# A helical minibinder against a putative odorant-binding protein

A phenylalanine sits in a greasy patch on a putative odorant-binding protein from Reduviidae, the assassin bugs. Charged side chains border the patch, and the target's largely hydrophobic N-terminal helix extends away from it. The starting design, a 90-residue minibinder, reached across these surfaces with three helices.

Target sequence: MKGFTTVCVFTIAITVSLAIDEAAKKKAINTFNKCKEQHPITDAELEQIKKHEGLPSSQNAKCLAKCMLTEGNILKDGKYKTDIAIAFTETLHSDNAEEAEKARQVVEHCASTVGTDVGSDACEYAYKMAQCGYSKAKEIGLEKPEWE

Starting binder: SKRKAKQPLILKAIFLIDAIKEYKAAVKQAKEEGMTEEDAKAFSIARAIILKEAGKLISELYEYEKKYGKSEEDEDLRELTADVISLVLN

A model of the two together, with the target as the first chain:
């Protein structure tokens, strides 16, 4: 990696200069790549996620989802932070107010149904939230799932 | 609306937390590998940007609470902003 310091300054300047919706999209992509490096999934599992067919049930896939929520500050101190999750999901759908409202409803539904206490197995909690999110989004016709 | 005013502040705080952590990690690595004068100048620029944006966030939180009142439902936003301040000062 050449120019480590230059890359650091450039990354910081880009992050603080972006419109909020572009910054949120970039964080989602970068976080997914970081979490995938830490919790490797198979090409078949990656394709399942890309096709919006739900989160795979492997331990790596579950812990990838947990990593995403932790990096987003959505999981902290054993709690699911519903307002932070809503901020991300509404911002990621900022180009369509109807889809943003549906995305908010999915988060609120799943926080109520799964609960906000993470418990002792955060990867399993993240899997339950992802399963709820996929199921509810399909039920109400949300075209873009809240994570990607 | 209150929710739509709050959401950008939440995300800005999170992006700043990320940026400050990345900055600190980069400074630590550069010190371990031998900090050049060019590195120090670049890090000074990055620190100035971070401080400016942290100040803006603090001001925006003040204006938000002035407009909508201080409430328990905004504790997450206050905690994120406190995390930004803590990271800047340490």
């Amino acid at each position: 990696m050449k120019g480590f310091t230059t890359v650091c300054v450039f990354t910081i300047a880009i992050t603080v200069s972006l419109a909020i919706d572009e910054a949120a999209k970039k964080k989602a992509i970068n976080t997914f790549n970081k979490c995938k490096e830490q919790h490797p999934i198979t090409d078949a599992e990656l394709e399942q996620i890309k096709k919006h067919e739900g989160l795979p049930s492997s331990q790596n896939a579950k812990c990838l989802a947990k990593c995403m929520l932790t990096e987003g500050n959505i999981l902290k101190d054993g709690k699911y932070k519903t307002d932070i999750a809503i901020a991300f999901t509404e911002t990621l759908h900022s180009d369509n107010a109807e889809e943003a409202e549906k995305a908010r409803q999915v988060v609120e539904h799943c926080a109520s149904t799964v609960g906000t206490d993470v418990g002792s197995d955060a990867c399993e909690y993240a899997y339950k939230m992802a399963q709820c999110g996929y199921s509810k989004a399909k039920e109400i016709g949300l075209e873009k799932p809240e994570w990607e | 609306s209150k929710r739509k005013a709050k959401q950008p502040l939440i995300l800005k705080a999170i992006f700043l937390i990320d940026a400050i952590k990345e900055y600190k990690a980069a400074v630590k690595q550069a010190k371990e590998e031998g900090m050049t004068e060019e590195d120090a100048k670049a890090f000074s620029i990055a620190r100035a940007i971070i401080l400016k944006e942290a100040g803006k966030l603090i001001s925006e939180l003040y204006e938000y609470e002035k407009k909508y009142g201080k409430s328990e439902e905004d504790e997450d936003l206050r905690e994120l902003t406190a995390d930004v301040i803590s990271l800047v000062l340490n």

All structures were computer-generated, and every binding outcome was predicted from them, not measured. At each step, a script edited the best design so far, here called the template.

## Helix 1 at the greasy patch and its rim

Step 1 was R3N. The binder's arginine formed a salt bridge with target E90 and lay against target R104, despite their like charges. Predicted binding deteriorated sharply versus the template, and the variant could not be placed reliably. Asparagine probably lacked the reach and charge to engage E90.

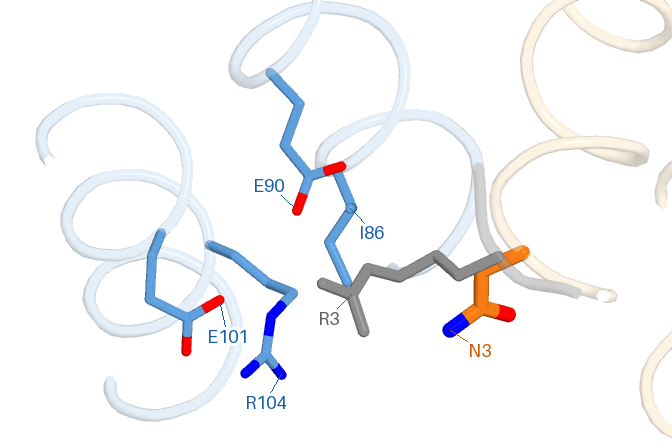
R3N near target E90, E101 and R104, with the old side chain gray, the new one orange and target residues blue. Dashes in these pictures mark polar contacts in a single prediction; the text goes by what most predictions agree on, which may be fewer bonds.

Step 2, L11Y, replaced a leucine nestled among target I20, A87, F88 and T91. The model suggested that this left affinity far lower than before. No dependable pose emerged, perhaps because tyrosine was too bulky and polar for the patch.

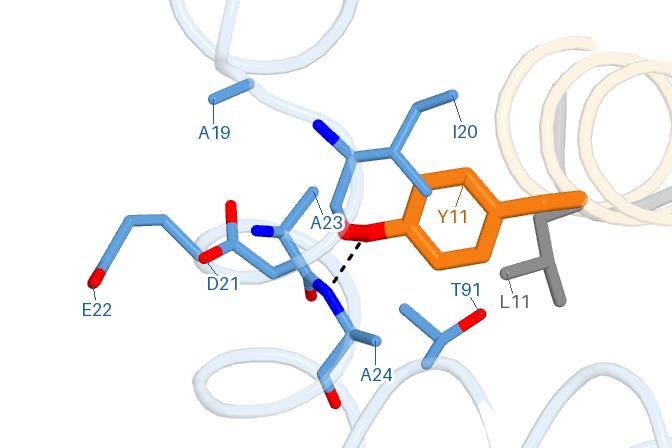
L11Y beside target I20, A23, A24 and T91.

## The charged border

Step 3 was D76Q, on helix 3. The aspartate paired with target K81 but also sat near the negatively charged target D83. By prediction, this was probably a better binder, and it became the template. Glutamine rested against both residues and hydrogen-bonded to the backbone of target D83, while binder E79 picked up a salt bridge to K81. The edit likely relieved repulsion without leaving that lysine unpaired.

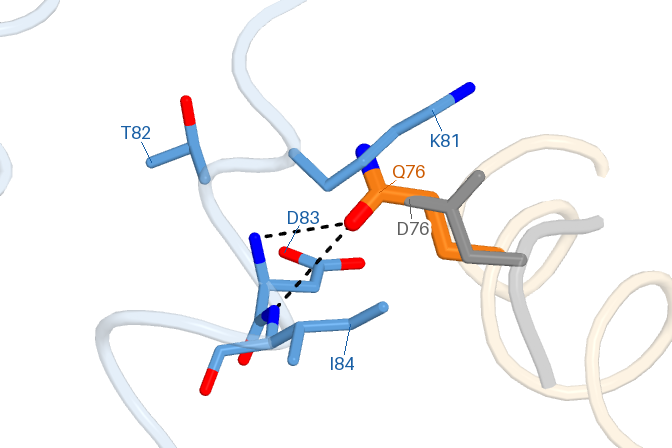
D76Q beside target K81, D83 and I84.

Step 4, Q7N, shortened a glutamine that touched target A87 and E90 and hydrogen-bonded to the latter. Computed binding improved over the template, and the edit was kept. Asparagine retained the A87 contact and the hydrogen bond, while binder R3 and K6 gained packing against target E90 and D83, respectively. The shorter amide may have let helix 1 settle closer.

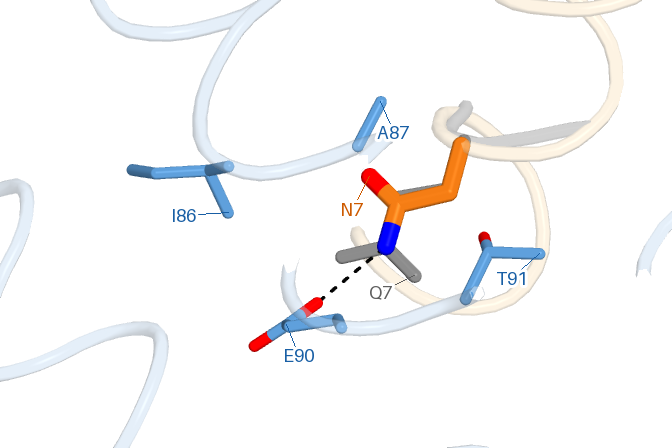
Q7N beside target A87 and E90.

## Along the target's N-terminal helix and around binder helix 3

Step 5, E22L, replaced a glutamate lying against target C8 and T11. The model suggested much lower affinity and found no convincing arrangement for the complex. The contacts did not explain this, since leucine would ordinarily suit such neighbours.

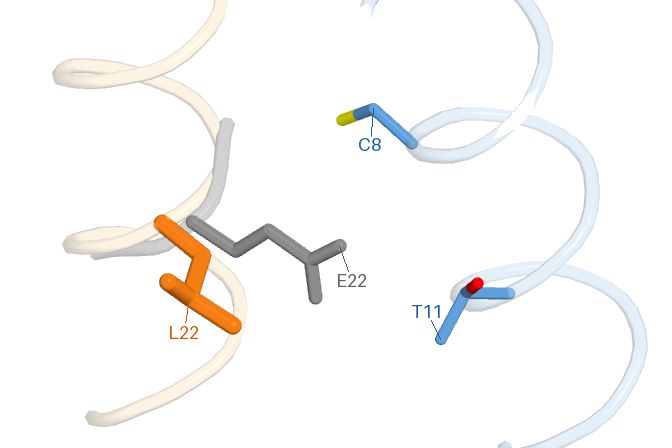
E22L, overlaid on the template's pose, beside target C8 and T11.

Step 6, V88L, enlarged a helix 3 residue with no consistent target contact. It was predicted to be a neutral change, and the template stayed. Leucine made no lasting contact either, which probably explained the indifference.

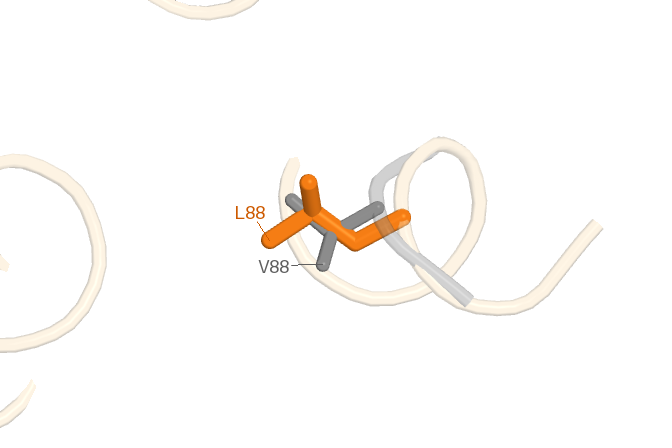
V88L, with no target residue near enough to draw.

Step 7 combined A19E+Q29H+A42D+I50V. Binder A19 grazed target I12, Q29 touched target F4, A42 brushed target T5 and V9, and I50 leaned on target I12. Predicted binding held steady, so none was adopted. E19 now contacted target I12 and hydrogen-bonded to T15, H29 touched target M1 and F4, and D42 hydrogen-bonded to target T5 and T6. V50 lost its hold on I12. Gains and losses may have cancelled, but the individual effects could not be separated.

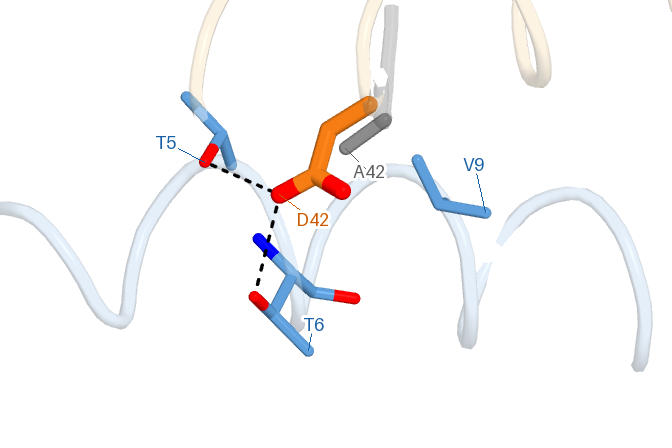
A42D beside target T5, T6 and V9.

Step 8, E79P, replaced the helix 3 glutamate that paired with target K81. Modelled affinity came out far lower than before, with no trustworthy pose. Proline cannot form that salt bridge and lacks the backbone NH that helices rely on, so either loss could have been responsible.

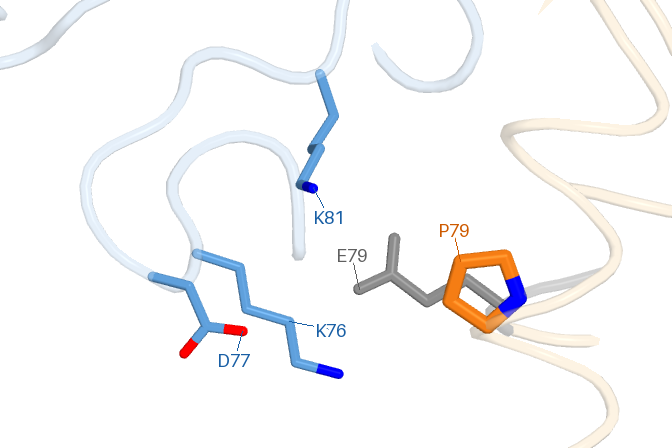
E79P, overlaid on the template's pose, near target K76, D77 and K81.

Step 9, E73L, changed a loop residue that only skimmed target D83. The prediction pointed to a much worse binder, whose position on the target was uncertain. So faint a contact offered little explanation for the drop.

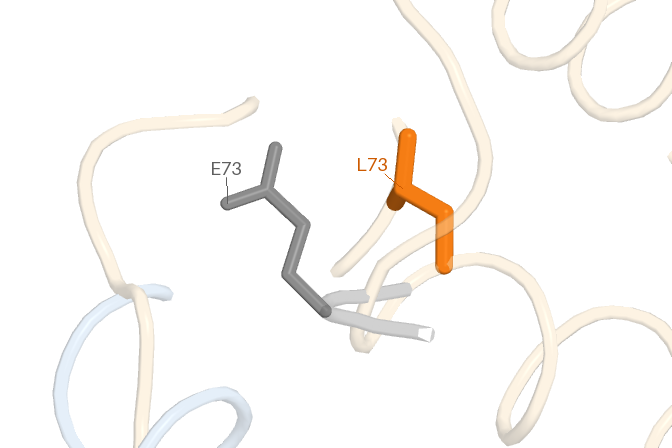
E73L, overlaid on the template's pose, with no target residue in drawing range.

## Across the binding face

Step 10 combined I14V+E22L+F43L+Q76N. Binder I14 touched target K27, N73 and F88, while E22 met target C8 and T11. F43 lay on target T5, and Q76 on target K81 and D83. Predicted binding improved over the template, and all four edits were carried forward.

V14, L22 and L43 kept their predecessors' partners. N76 added target I84 and hydrogen-bonded to target D83. Elsewhere, binder E33 gained a hydrogen bond to the backbone of target M1, and binder I49 lost contact with target I12. Smaller side chains may have eased the fit, though no single edit could be credited. E22L, so costly alone in step 5, was tolerated in this company.

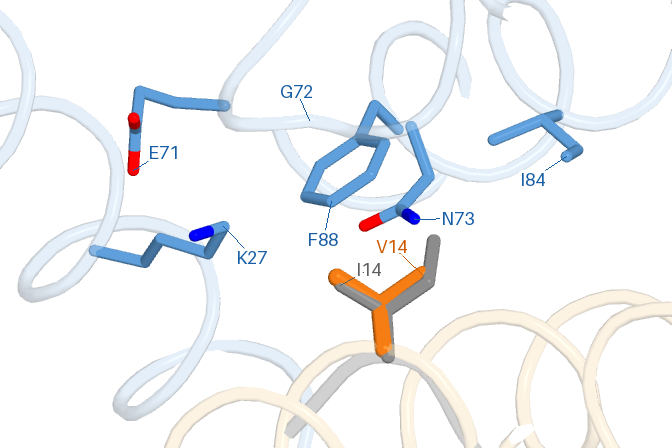
I14V among target K27, N73, I84 and F88.

Step 11 was K12E+D18T+E33R+E53K. Binder K12 grazed target I20, D18 formed a salt bridge with target K27, E33 held target M1, and E53 rested on target V16. The model suggested that these edits left affinity far lower, and it settled on no reliable pose. Losing the K27 pairing may have hurt, but so might any of the three charge reversals.

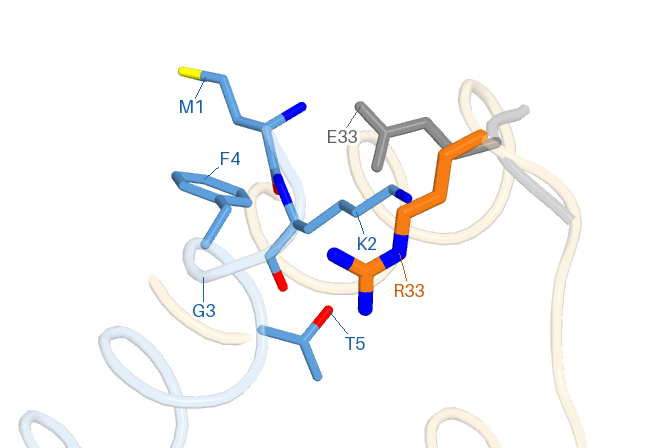
E33R, overlaid on the template's pose, near target M1 through T5.

## Facing the target's N-terminal segment

Step 12, L22E, restored glutamate where leucine touched target C8 and T11. This was probably a neutral change, according to the model, so leucine stayed. Glutamate touched only T11, while binder I49 regained target I12. Together with steps 5 and 10, this implied that the preference at position 22 depended on the surrounding sequence.

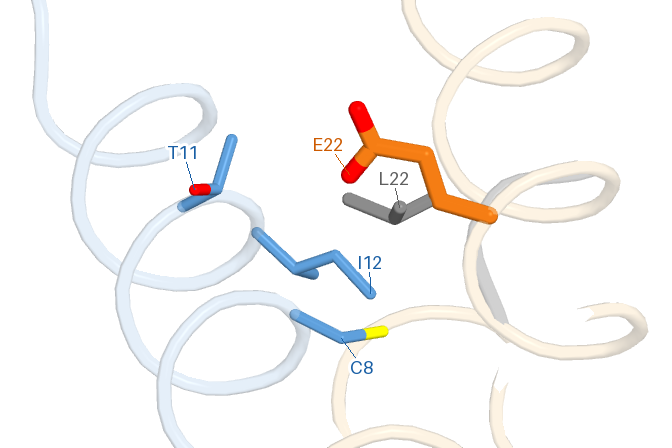
L22E beside target C8, T11 and I12.

Step 13, E33Y, replaced the glutamate that lay against target M1 and hydrogen-bonded to its backbone. Computed binding deteriorated steeply, leaving no well-defined pose. An aromatic ring may have been unable to reproduce the carboxylate's polar contact at the tip of the target chain.

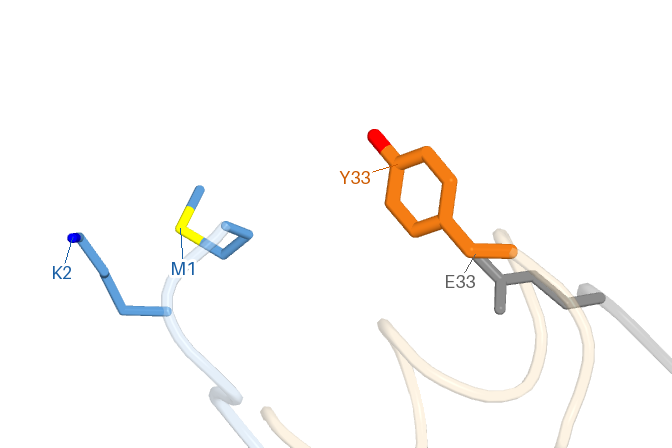
E33Y near target M1 and K2.

Step 14, I49K, put a charge where isoleucine touched target A13 and V16. The model left affinity about where it was, and the edit was not kept. Lysine retained V16, while binder L22 and A46 gained contact with target I12. Its hydrocarbon stem probably supplied part of the packing that isoleucine had.

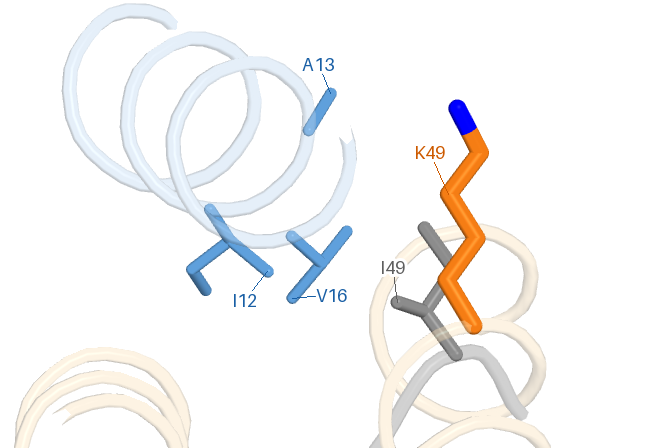
I49K beside target I12, A13 and V16.

## Helices 1 and 2, from rim to centre

Step 15 was R3K. In this template, arginine formed salt bridges with target E90 and E101 and lay against R104. The variant was predicted to be a much worse binder. Lysine still touched R104 but paired with target E108 instead. Binder E38 gained a salt bridge to target K2, but binder E33 and N76 lost their hydrogen bonds to the target. Read alongside R3N, this suggested that the site needed arginine's long, forked side chain and that charge alone was insufficient.

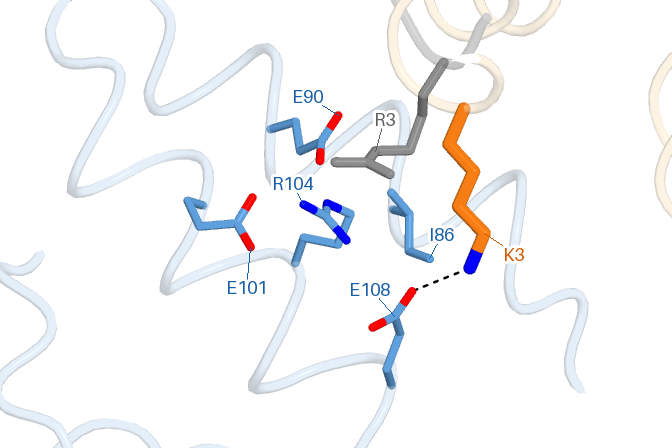
R3K among target E90, E101, R104 and E108.

Step 16, A42S, added a hydroxyl to a residue just within reach of target T5 and V9. Expected binding held steady versus the template, which kept its alanine. Serine merely brushed V9, so the position was probably too peripheral for a small change to matter.

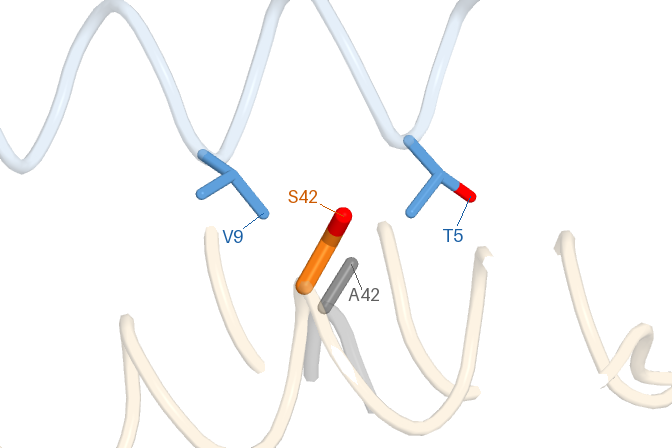
A42S near target T5 and V9.

Step 17 combined I17M+A19E+I49A+E53L. Binder I17 skimmed target N73, A19 touched target I12, I49 met target A13 and V16, and E53 also lay on V16. The model suggested far lower affinity and gave no credible pose. Trimming I49 may have removed useful packing, or E19, though tolerated in step 7, may have fitted poorly here. The combination left the cause open.

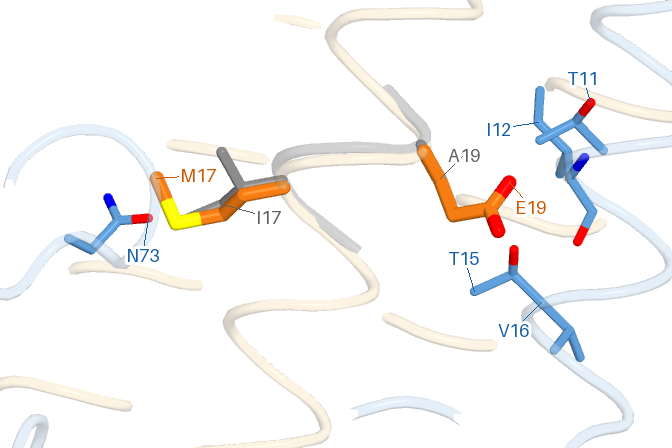
A19E and I17M, overlaid on the template's pose, near target I12, T15, V16 and N73.

Step 18 applied L11Y to the current template, where leucine still sat among target I20, A87, F88 and T91. The computed result was probably a much worse binder. Tyrosine touched target I20 and A24 but gave up A87, F88 and T91. Binder F15 lost target I20 and A24, and binder I10 lost target D83. The larger ring seemed to have left leucine's niche and displaced its neighbour, consistent with step 2.

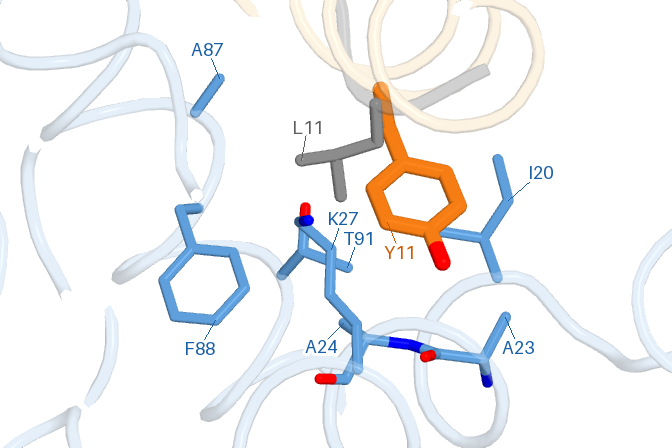
L11Y among target I20, A24, A87, F88 and T91.

## What the target wants from a binder

The best design was the one from step 10. It differed from the start by Q7N+I14V+E22L+F43L+D76N and was predicted to bind far better, with a confidently modelled interface.

Final binder: SKRKAKNPLILKAVFLIDAIKLYKAAVKQAKEEGMTEEDAKALSIARAIILKEAGKLISELYEYEKKYGKSEEDENLRELTADVISLVLN

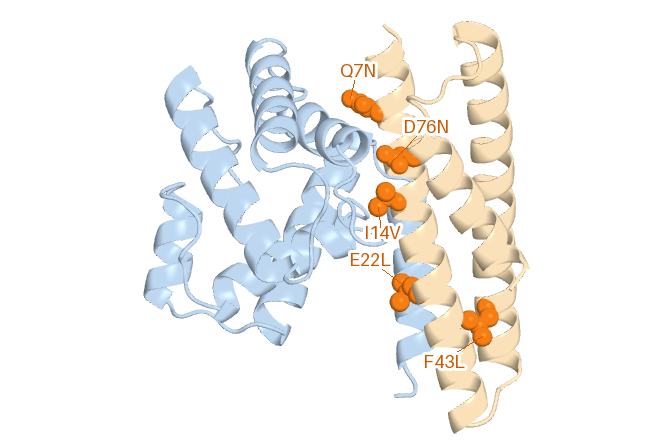
The final complex, with the target pale blue, the binder pale orange and side chains that differ from the start as orange spheres.

The predictions favored a hydrophobic face on helix 1, with binder I10, L11, V14 and F15 covering the patch around target I20, A87 and F88. At the rim, they favored arginine at binder position 3 for target E90 and E101, a short amide at 7, and a neutral amide at 76 beside target D83. Binder D18 and E79 paired with target K27 and K81, and binder E33 held target M1, although D18 was never tested alone.

The predictions argued against tyrosine at binder positions 11 and 33, asparagine or lysine at 3, proline at 79 and, for unclear reasons, leucine at 73. Positions 42, 49 and 88 tolerated the single edits tried, while 22 depended on context. Overall, the model preferred compact side chains that preserved existing packing and polar partners, and it favored removing a negative charge from beside the target's aspartate.